The target was a bacterial four helix bundle protein: MNYRHLDIWKLACQLTVEIHKMTMNDLPRFELYEEGSQIRRSAKSIRSNIVEGYGRRRYKQDFIQFFTYSHSFCDETIDHLEILFETGSLADQSLYTSMLERLNELGRKLNRFIQSVEKQHNNFEES

The starting design was an antibody Fv, with its heavy (HC) and light (LC) chains each numbered sequentially: VH: QVQLVQSGAEVKKPGSSVKVSCKASGYFSTHLAISWVRQAPGQGLEWIGGIKAGWGWINYNAKFQGRVTITVDKSTTTAYMELSSLRSEDTAVYFCARVRTGAHGISSVVWGQGTTVTVSS VL: DIQMTQSPSSLSASVGDRVTITCKASQSVFDKLAWYQQKPGKAPKFLIYAASNRASGVPDRFSGSGSGTDFTLTISSLQPEDFATYFCQQYLLYRFTFGQGTKLEIK

Predicted structure:
């Protein structure tokens, strides 16, 4: 339950829902099972790796490893969003810009969180 | 297809500064990482630093901290690396690289053509 | 910063040989490791990413393995075009450092 208080988890959840809706409502139908399916998968992987990393937080390397995966899936999600915009499949520039800004916010927060864990983990209580 | 075009060769005196540019052709995304790497004659690759402007972070190799500044001009889609207090040991080919992410990290890297910087008295 | 140490620094081999190059990180980089090939006067060529994945267009004879601190690049049967310098590179949190390089020369 503790990970549910994390800003990175809350934002990842919001973005997962928004990306799902975008792929259903704001893309050409063929994208549903093409780039749309890939961006949905990568977005969900951000939040699932936060949960996994938090569950392993007792061990510094495991904690950092899974949050590093979340960070990498955040980058992948941004790449899919940019491809969707560049190909013209996502035509709504306002929606693209809004999602990109929020994904970048998530990336910044993930980066700061990982750096904090690297500095402070020796002070964490076991189990 | 993204191409990176760097500024031309430079000859500099010790103690001066050099500023190398790296322009992305075509569509530019300010949210990808731009990395700077140099290679002295007959030597290996040495990372200088990198920038991901969309995430508001810049990282430098500790060796260059205090002498290097990396910036991006979003309006011209151009990255810059400025190295000050030049010494003869800074003679090298300077590369920029744009890093595209994929599953589990980097999926592709696009390199600029390199910029030769010669530091001599 | 994370230091990357390659071994060997140079290697002589014949066409058809199997070669192995190792790379050690001063601390865990997980699977965030790339390999590059560089020929004289050229920019590096992206070869392997995430320790074991071949970049687009890279022949099957190139393979990578490892995780954490110990990594290996293997070329299973050398071709004439494979004589070059090889670099490992870690990219954890986009703080990149390179190994010193391994020069692979024709015997």
């Amino acid at each position: 339950m503790n990970y549910r208080h994390l800003d990175i988890w809350k934002l990842a959840c919001q973005l997962t829902v928004e990306i799902h809706k975008m792929t259903m409502n704001d893309l050409p139908r063929f994208e549903l099972y093409e780039e749309g399916s890939q961006i949905r998968r990568s977005a969900k992987s951000i939040r699932s790796n936060i949960v996994e990393g938090y569950g392993r937080r007792r061990y510094k390397q495991d904690f950092i490893q899974f949050f590093t995966y979340s960070h990498s899936f955040c980058d992948e999600t941004i790449d899919h969003l940019e491809i969707l915009f560049e190909t013209g499949s996502l035509a709504d520039q306002s929606l693209y810009t809004s999602m990109l800004e929020r994904l970048n916010e998530l990336g910044r927060k993930l980066n700061r969180f990982i750096q904090s864990v690297e500095k402070q983990h020796n002070n964490f209580e076991e189990s | 297809q993204v191409q990176l075009v760097q500024s031309g060769a430079e000859v500099k005196k010790p103690g001066s500064s050099v500023k190398v540019s790296c322009k992305a052709s075509g569509y530019f995304s300010t949210h990808l990482a731009i990395s700077w790497v140099r290679q002295a004659p007959g030597q290996g690759l040495e990372w200088i630093g990198g920038i991901k402007a969309g995430w508001g972070w810049i990282n430098y190799n500790a060796k260059f901290q205090g002498r290097v500044t990396i910036t991006v001009d979003k309006s011209t889609t151009t990255a810059y690396m400025e190295l000050s207090s030049l010494r003869s040991e800074d003679t090298a080919v300077y590369f920029c690289a744009r890093v595209r992410t994929g599953a589990h990290g980097i999926s592709s890297v696009v390199w600029g053509q390199g910029t030769t910087v010669t530091v001599s008295s | 910063d994370i230091q990357m140490t390659q071994s060997p620094s140079s290697l002589s081999a014949s066409v058809g040989d199997r070669v192995t190059i190792t790379c050690k990180a001063s601390q865990s980089v997980f699977d965030k490791l790339a390999w590059y090939q560089q020929k004289p006067g050229k920019a590096p060529k992206f070869l392997i990413y995430a320790a074991s994945n071949r970049a687009s267009g890279v022949p099957d004879r190139f393979s990578g393995s490892g995780s954490g601190t110990d990594f290996t690049l293997t070329i299973s049967s050398l071709q004439p075009e494979d004589f070059a310098t090889y670099f490992c590179q870690q990219y954890l949190l986009y703080r990149f450092t390179f190994g010193q390089g391994t020069k692979l020369e024709i015997k």

All structures and binding effects described here were computed, not measured.

Candidate 1, HC Trp55Met/LC Asp31Ile, ranked far worse than the starting design. HC Trp55 had rested against target His71, Asp75, Ile78, Gly107 and Arg108 and hydrogen-bonded to Asn104, while LC Asp31 had only grazed target Tyr69. The mutant could not be placed reliably on the target. Loss of the broad indole ring was the likelier cause, although the mutations were not separated.

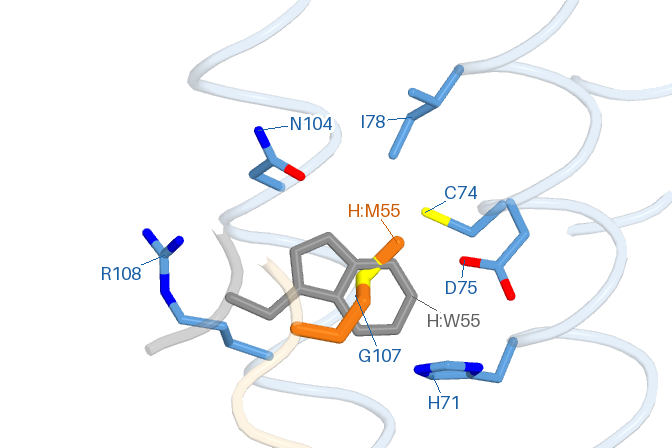
HC Trp55Met near target His71, Ile78 and Asn104, with the old side chain gray, the new one orange and target residues blue. Throughout, dashed lines are the polar contacts of just the one model drawn; the text follows the consensus of the predictions, so the two can differ.

Candidate 2, HC His31Asn/LC Lys32Phe, gave a predicted gain and became the running best. In CDR-L1, a lysine hydrogen bond to target Ser72 gave way to phenylalanine packing against Thr68 and Tyr69, a surface suited to an aromatic ring. In CDR-H1, position 31 exchanged its contacts with target Leu100 and Asn104 for Ile78, and HC Trp55 lost its hydrogen bond to target Asn104.

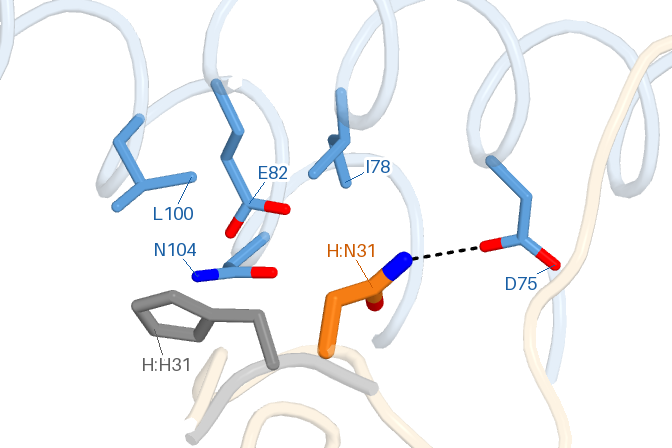
HC His31Asn with target Ile78, Leu100 and Asn104.

HC Lys52Arg/LC Tyr94Arg, candidate 3, ranked about level with the running best and was dropped. HC Arg52 preserved the salt bridge to target Asp75. LC Arg94 also paired with that aspartate, replacing the tyrosine's hydrogen bond to it and its packing on target His71. Another positive charge may have added little at an already paired carboxylate.

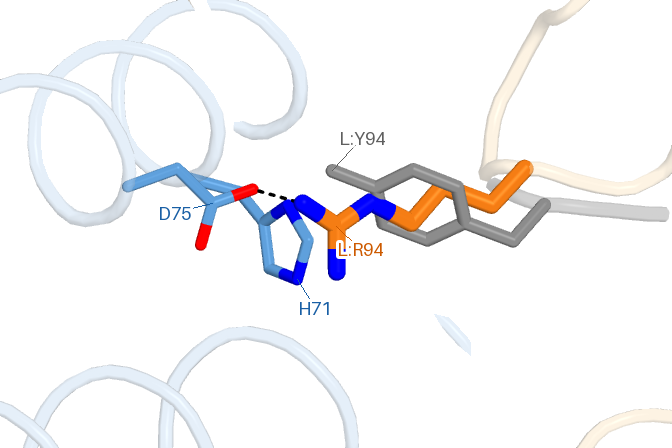
LC Tyr94Arg beside target His71 and Asp75.

Candidate 4 carried HC Asn31Thr/LC Leu92Thr and left the prediction essentially unchanged. HC Thr31 stayed against target Ile78 and added a hydrogen bond to Glu82, but the shorter side chain at LC 92 lost touch with target Thr68. The two effects may have cancelled, and neither mutation was kept.

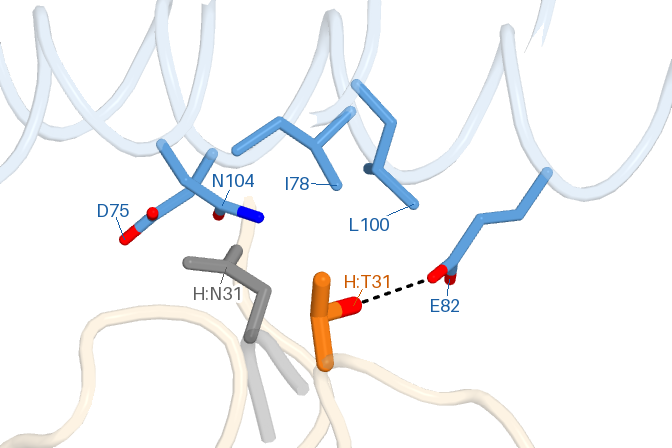
HC Asn31Thr near target Ile78 and Glu82.

The reversion HC Asn31His, candidate 5, made no appreciable difference to the ranking, so the asparagine stayed. Both side chains lay against target Ile78. Because this candidate differed from the start only by LC Lys32Phe, it pointed to the phenylalanine as the source of the earlier gain.

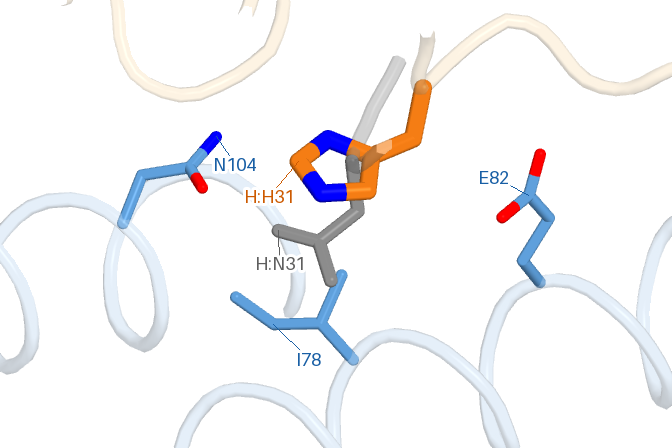
HC Asn31His near target Ile78, Glu82 and Asn104, with the old binder overlaid on the new pose.

Candidate 6, HC Gly56Thr/LC Ser28Pro, came out roughly even and was set aside. The threonine made new contacts with target Asn104, Gly107 and Arg108, and the proline settled against target Gln61. However, neighboring HC Trp55 lost its packing on target His71 and Arg108, suggesting that the added bulk competed with the tryptophan.

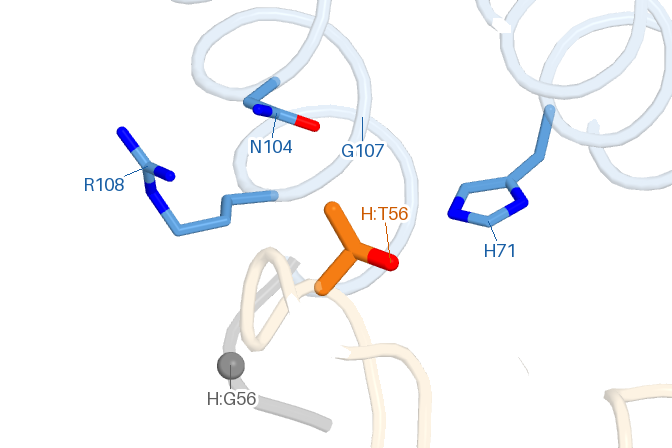
HC Gly56Thr near target Asn104, Gly107 and Arg108, with the old binder overlaid on the new pose.

With HC Trp57Arg/LC Tyr94Gly, candidate 7 showed neither a predicted gain nor a loss, and the running best stood. The tryptophan had only brushed target Asn111 and Gln115, whereas the tyrosine had contacted target His71 and hydrogen-bonded to Asp75. Neither replacement held a steady contact, though LC Leu93 picked up target Thr68. Both aromatic side chains seemed dispensable in this background.

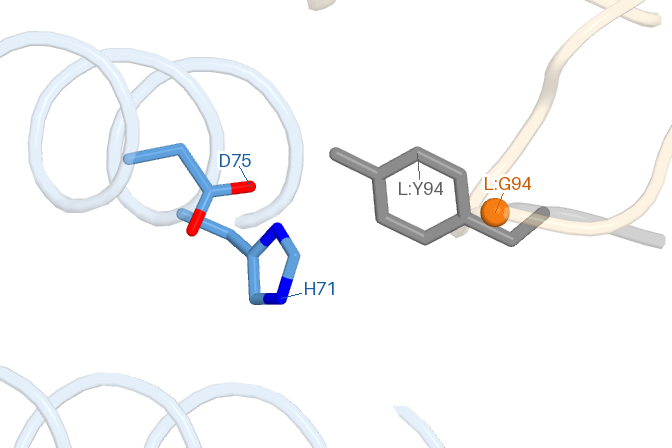
LC Tyr94Gly with target His71 and Asp75.

Candidate 8, HC Gly54Ala, was predicted to bind more tightly and became the running best. The CDR-H2 glycine had made only glancing contact with target Asn104 and Arg108, while the alanine's backbone hydrogen-bonded to Arg108. Next door, HC Trp55 gained packing against target Cys74 and Ile78. Alanine restricts backbone motion, so it may have steadied the loop in a shape that seated the tryptophan better.

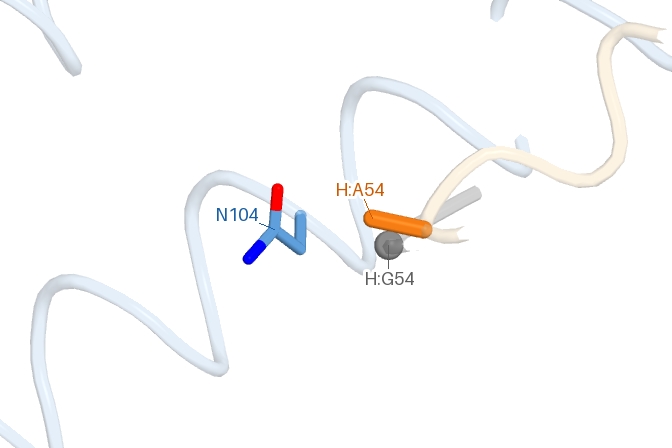
HC Gly54Ala beside target Asn104.

HC Ala103Arg/LC Ser28Met, candidate 9, ranked about the same as the new running best and was not adopted. The CDR-H3 arginine retained the alanine's contact with target Phe73 and its backbone hydrogen bond to Glu76, but brought a positive charge close to target Arg41. That repulsion may have offset the methionine's fuller contact with target Gln61.

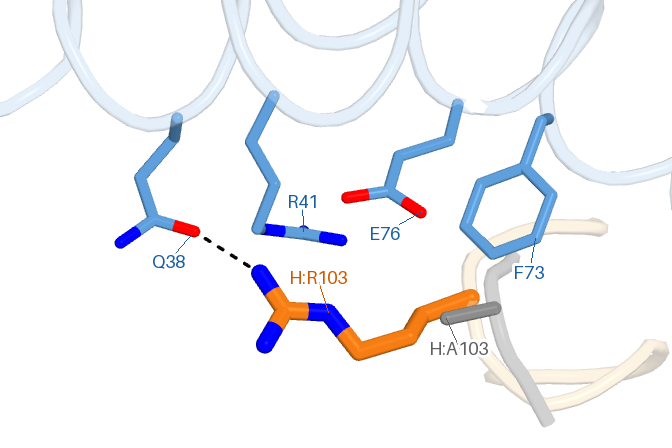
HC Ala103Arg among target Arg41, Phe73 and Glu76.

Candidate 10, LC Phe32Thr, came out behind in the prediction and was discarded. The phenylalanine had covered target Gln65, Thr68 and Tyr69, while threonine made no lasting contact. The small side chain was apparently unable to reach this patch.

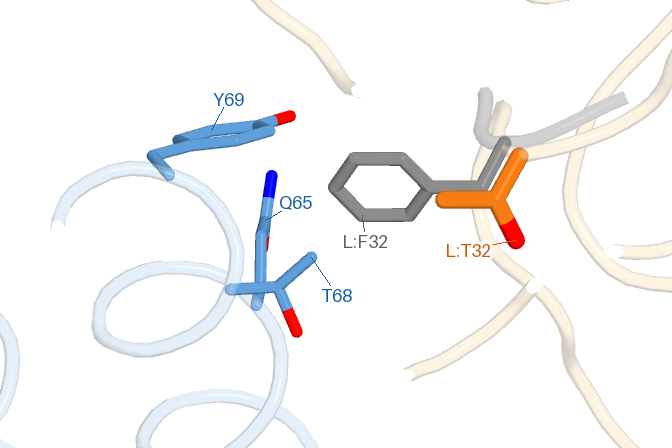
LC Phe32Thr facing target Gln65, Thr68 and Tyr69.

In candidate 11, HC Ala54Ser/LC Phe32Tyr produced a predicted loss, and neither mutation was retained. The serine kept the backbone hydrogen bond to target Arg108. The tyrosine added hydrogen bonds to target Ser72 and the Thr68 backbone but left Gln65, and LC Asp31 lost its bond to target Tyr69. Burying a hydroxyl means stripping away water, a cost the new bonds may not have repaid, although either mutation could have been responsible.

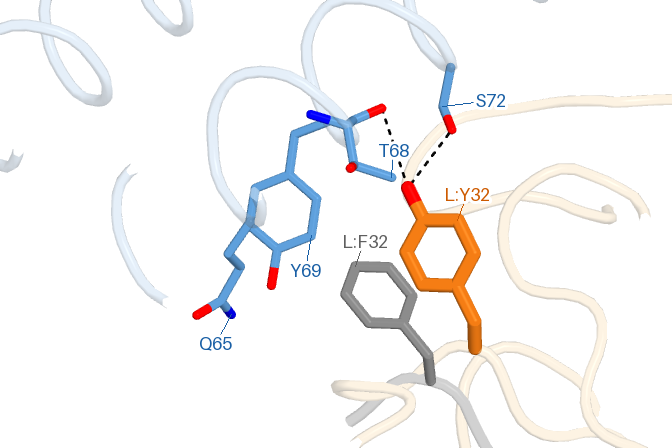
LC Phe32Tyr with target Gln65, Thr68, Tyr69 and Ser72.

Candidate 12, HC Trp57Asn/HC Ala103Asn, was predicted to bind more weakly and was dropped. HC Trp57 by now lay against target His71 and Asn111, and its replacement kept only Asn111. HC Asn103 lost both the packing on target Phe73 and the backbone hydrogen bond to Glu76. Arginine had been tolerated at 103 while preserving those contacts, so their loss was a plausible contributor.

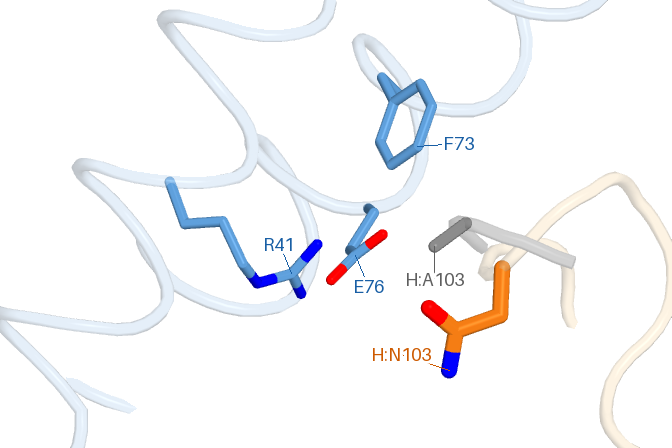
HC Ala103Asn near target Arg41, Phe73 and Glu76.

HC Trp55Asn alone, candidate 13, caused a large predicted loss and was rejected. The tryptophan had spanned target His71, Cys74, Asp75, Ile78, Asn104, Gly107 and Arg108. Asparagine hydrogen-bonded to target His71 and kept the backbone bond to Asn111, but packed only against Gly107. HC Ala54 also lost its bond to target Arg108. Together with candidate 1, this suggested that neither a small polar group nor a flexible nonpolar one could replace the large, flat ring.

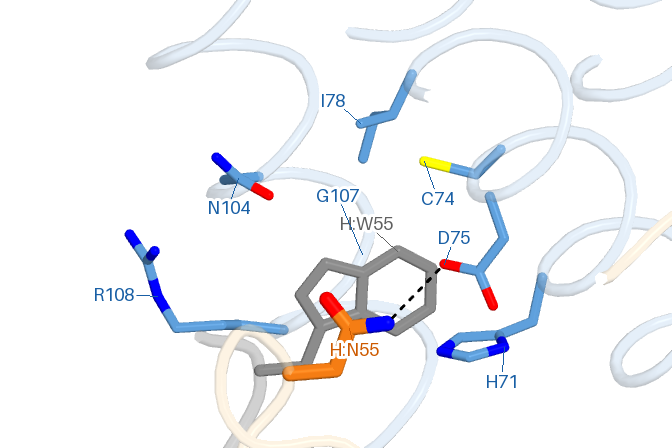
HC Trp55Asn among target His71, Cys74, Ile78, Asn104 and Gly107.

Candidate 14, HC Ser29Phe/LC Tyr94Asn, ranked worse, leaving the running best in place. The phenylalanine gave up the serine's hydrogen bond to target Glu82 and found no substitute contact. LC Asn94 only skimmed target His71, where the tyrosine had engaged Thr68, His71 and Ser72. Earlier tolerance of arginine and glycine at LC 94 cast suspicion on the HC mutation, but those results came from a different background.

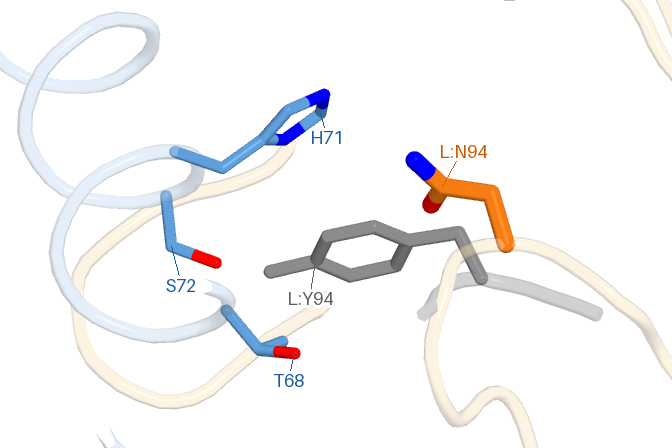
LC Tyr94Asn beside target Thr68, His71 and Ser72.

Candidate 15, HC Phe28Thr/HC Arg100Lys, came out ahead in the prediction and became the running best. The CDR-H1 phenylalanine had made no stable contact, whereas threonine hydrogen-bonded to target Glu86, from which HC Tyr27 withdrew. Lysine maintained the arginine's salt bridge to target Asp79. A hydroxyl facing a carboxylate offered a reasonable explanation, but neither mutation was tested alone.

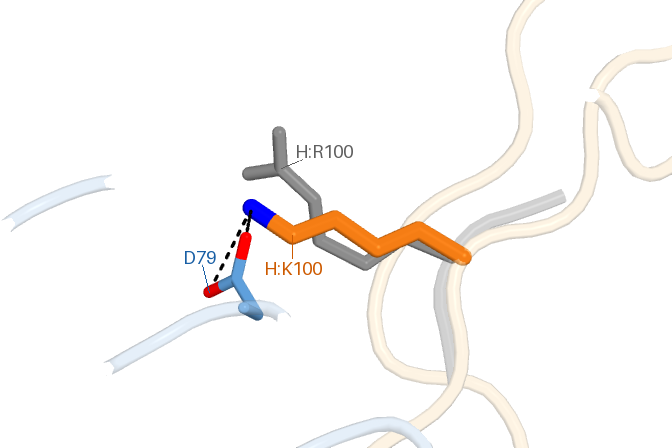
HC Arg100Lys opposite target Asp79.

LC Phe32Tyr/LC Tyr94Met, candidate 16, ranked worse and was not kept. LC Tyr32 held target Thr68 and Tyr69 but again missed Gln65, and the methionine retained none of the contacts with target Thr68, His71 and Ser72. Backbone hydrogen bonds from HC Trp55 and HC Gly56 to target Asn111 also disappeared. Both candidates with LC Tyr32 had fallen behind, hinting at a preference for phenylalanine, though each carried another mutation.

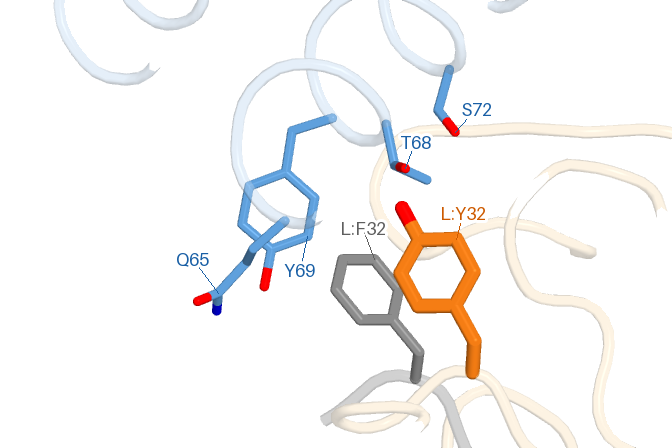
LC Phe32Tyr near target Gln65, Thr68 and Tyr69.

The overall best was candidate 15, carrying HC Phe28Thr/His31Asn/Gly54Ala/Arg100Lys and LC Lys32Phe. It ranked far better than the start, and its interface was predicted with moderate confidence.

Its sequence was: VH: QVQLVQSGAEVKKPGSSVKVSCKASGYTSTNLAISWVRQAPGQGLEWIGGIKAAWGWINYNAKFQGRVTITVDKSTTTAYMELSSLRSEDTAVYFCARVKTGAHGISSVVWGQGTTVTVSS VL: DIQMTQSPSSLSASVGDRVTITCKASQSVFDFLAWYQQKPGKAPKFLIYAASNRASGVPDRFSGSGSGTDFTLTISSLQPEDFATYFCQQYLLYRFTFGQGTKLEIK

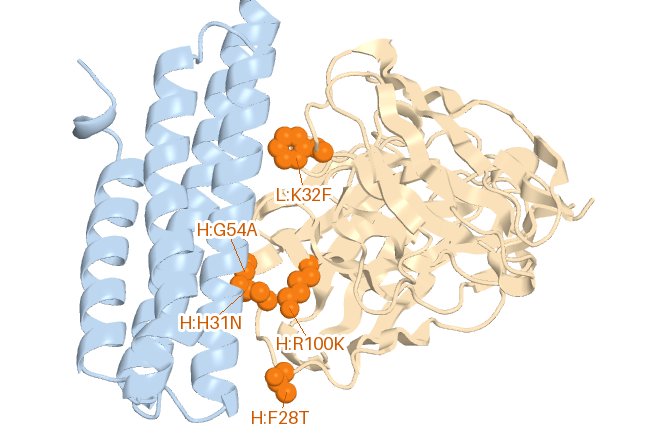
The final complex, with the target pale blue, the binder pale orange and side chains that differ from the start as orange spheres.

Above all, the predictions favored tryptophan at HC 55, lying between the helical stretches that bear target His71 to Ile78 and Asn104 to Arg108, with alanine beside it at HC 54. They also favored phenylalanine at LC 32 over target Gln65, Thr68 and Tyr69. The best design met the target's acidic residues with positive side chains at HC 52 and HC 100, for Asp75 and Asp79, and with small hydroxyl-bearing ones at HC 28 and HC 29, for Glu86 and Glu82. Alanine sufficed at HC 103 against target Phe73 and Glu76, while HC 31 and LC 28 appeared permissive.

The predictions argued against shrinking HC Trp55 or LC Phe32. Less certainly, since the evidence came from paired mutations, they disfavored tyrosine at LC 32, a bulky nonpolar group at HC 29 and asparagine at HC 103. Extra hydrogen bonds or salt bridges generally brought no predicted gain when existing packing was lost along the way.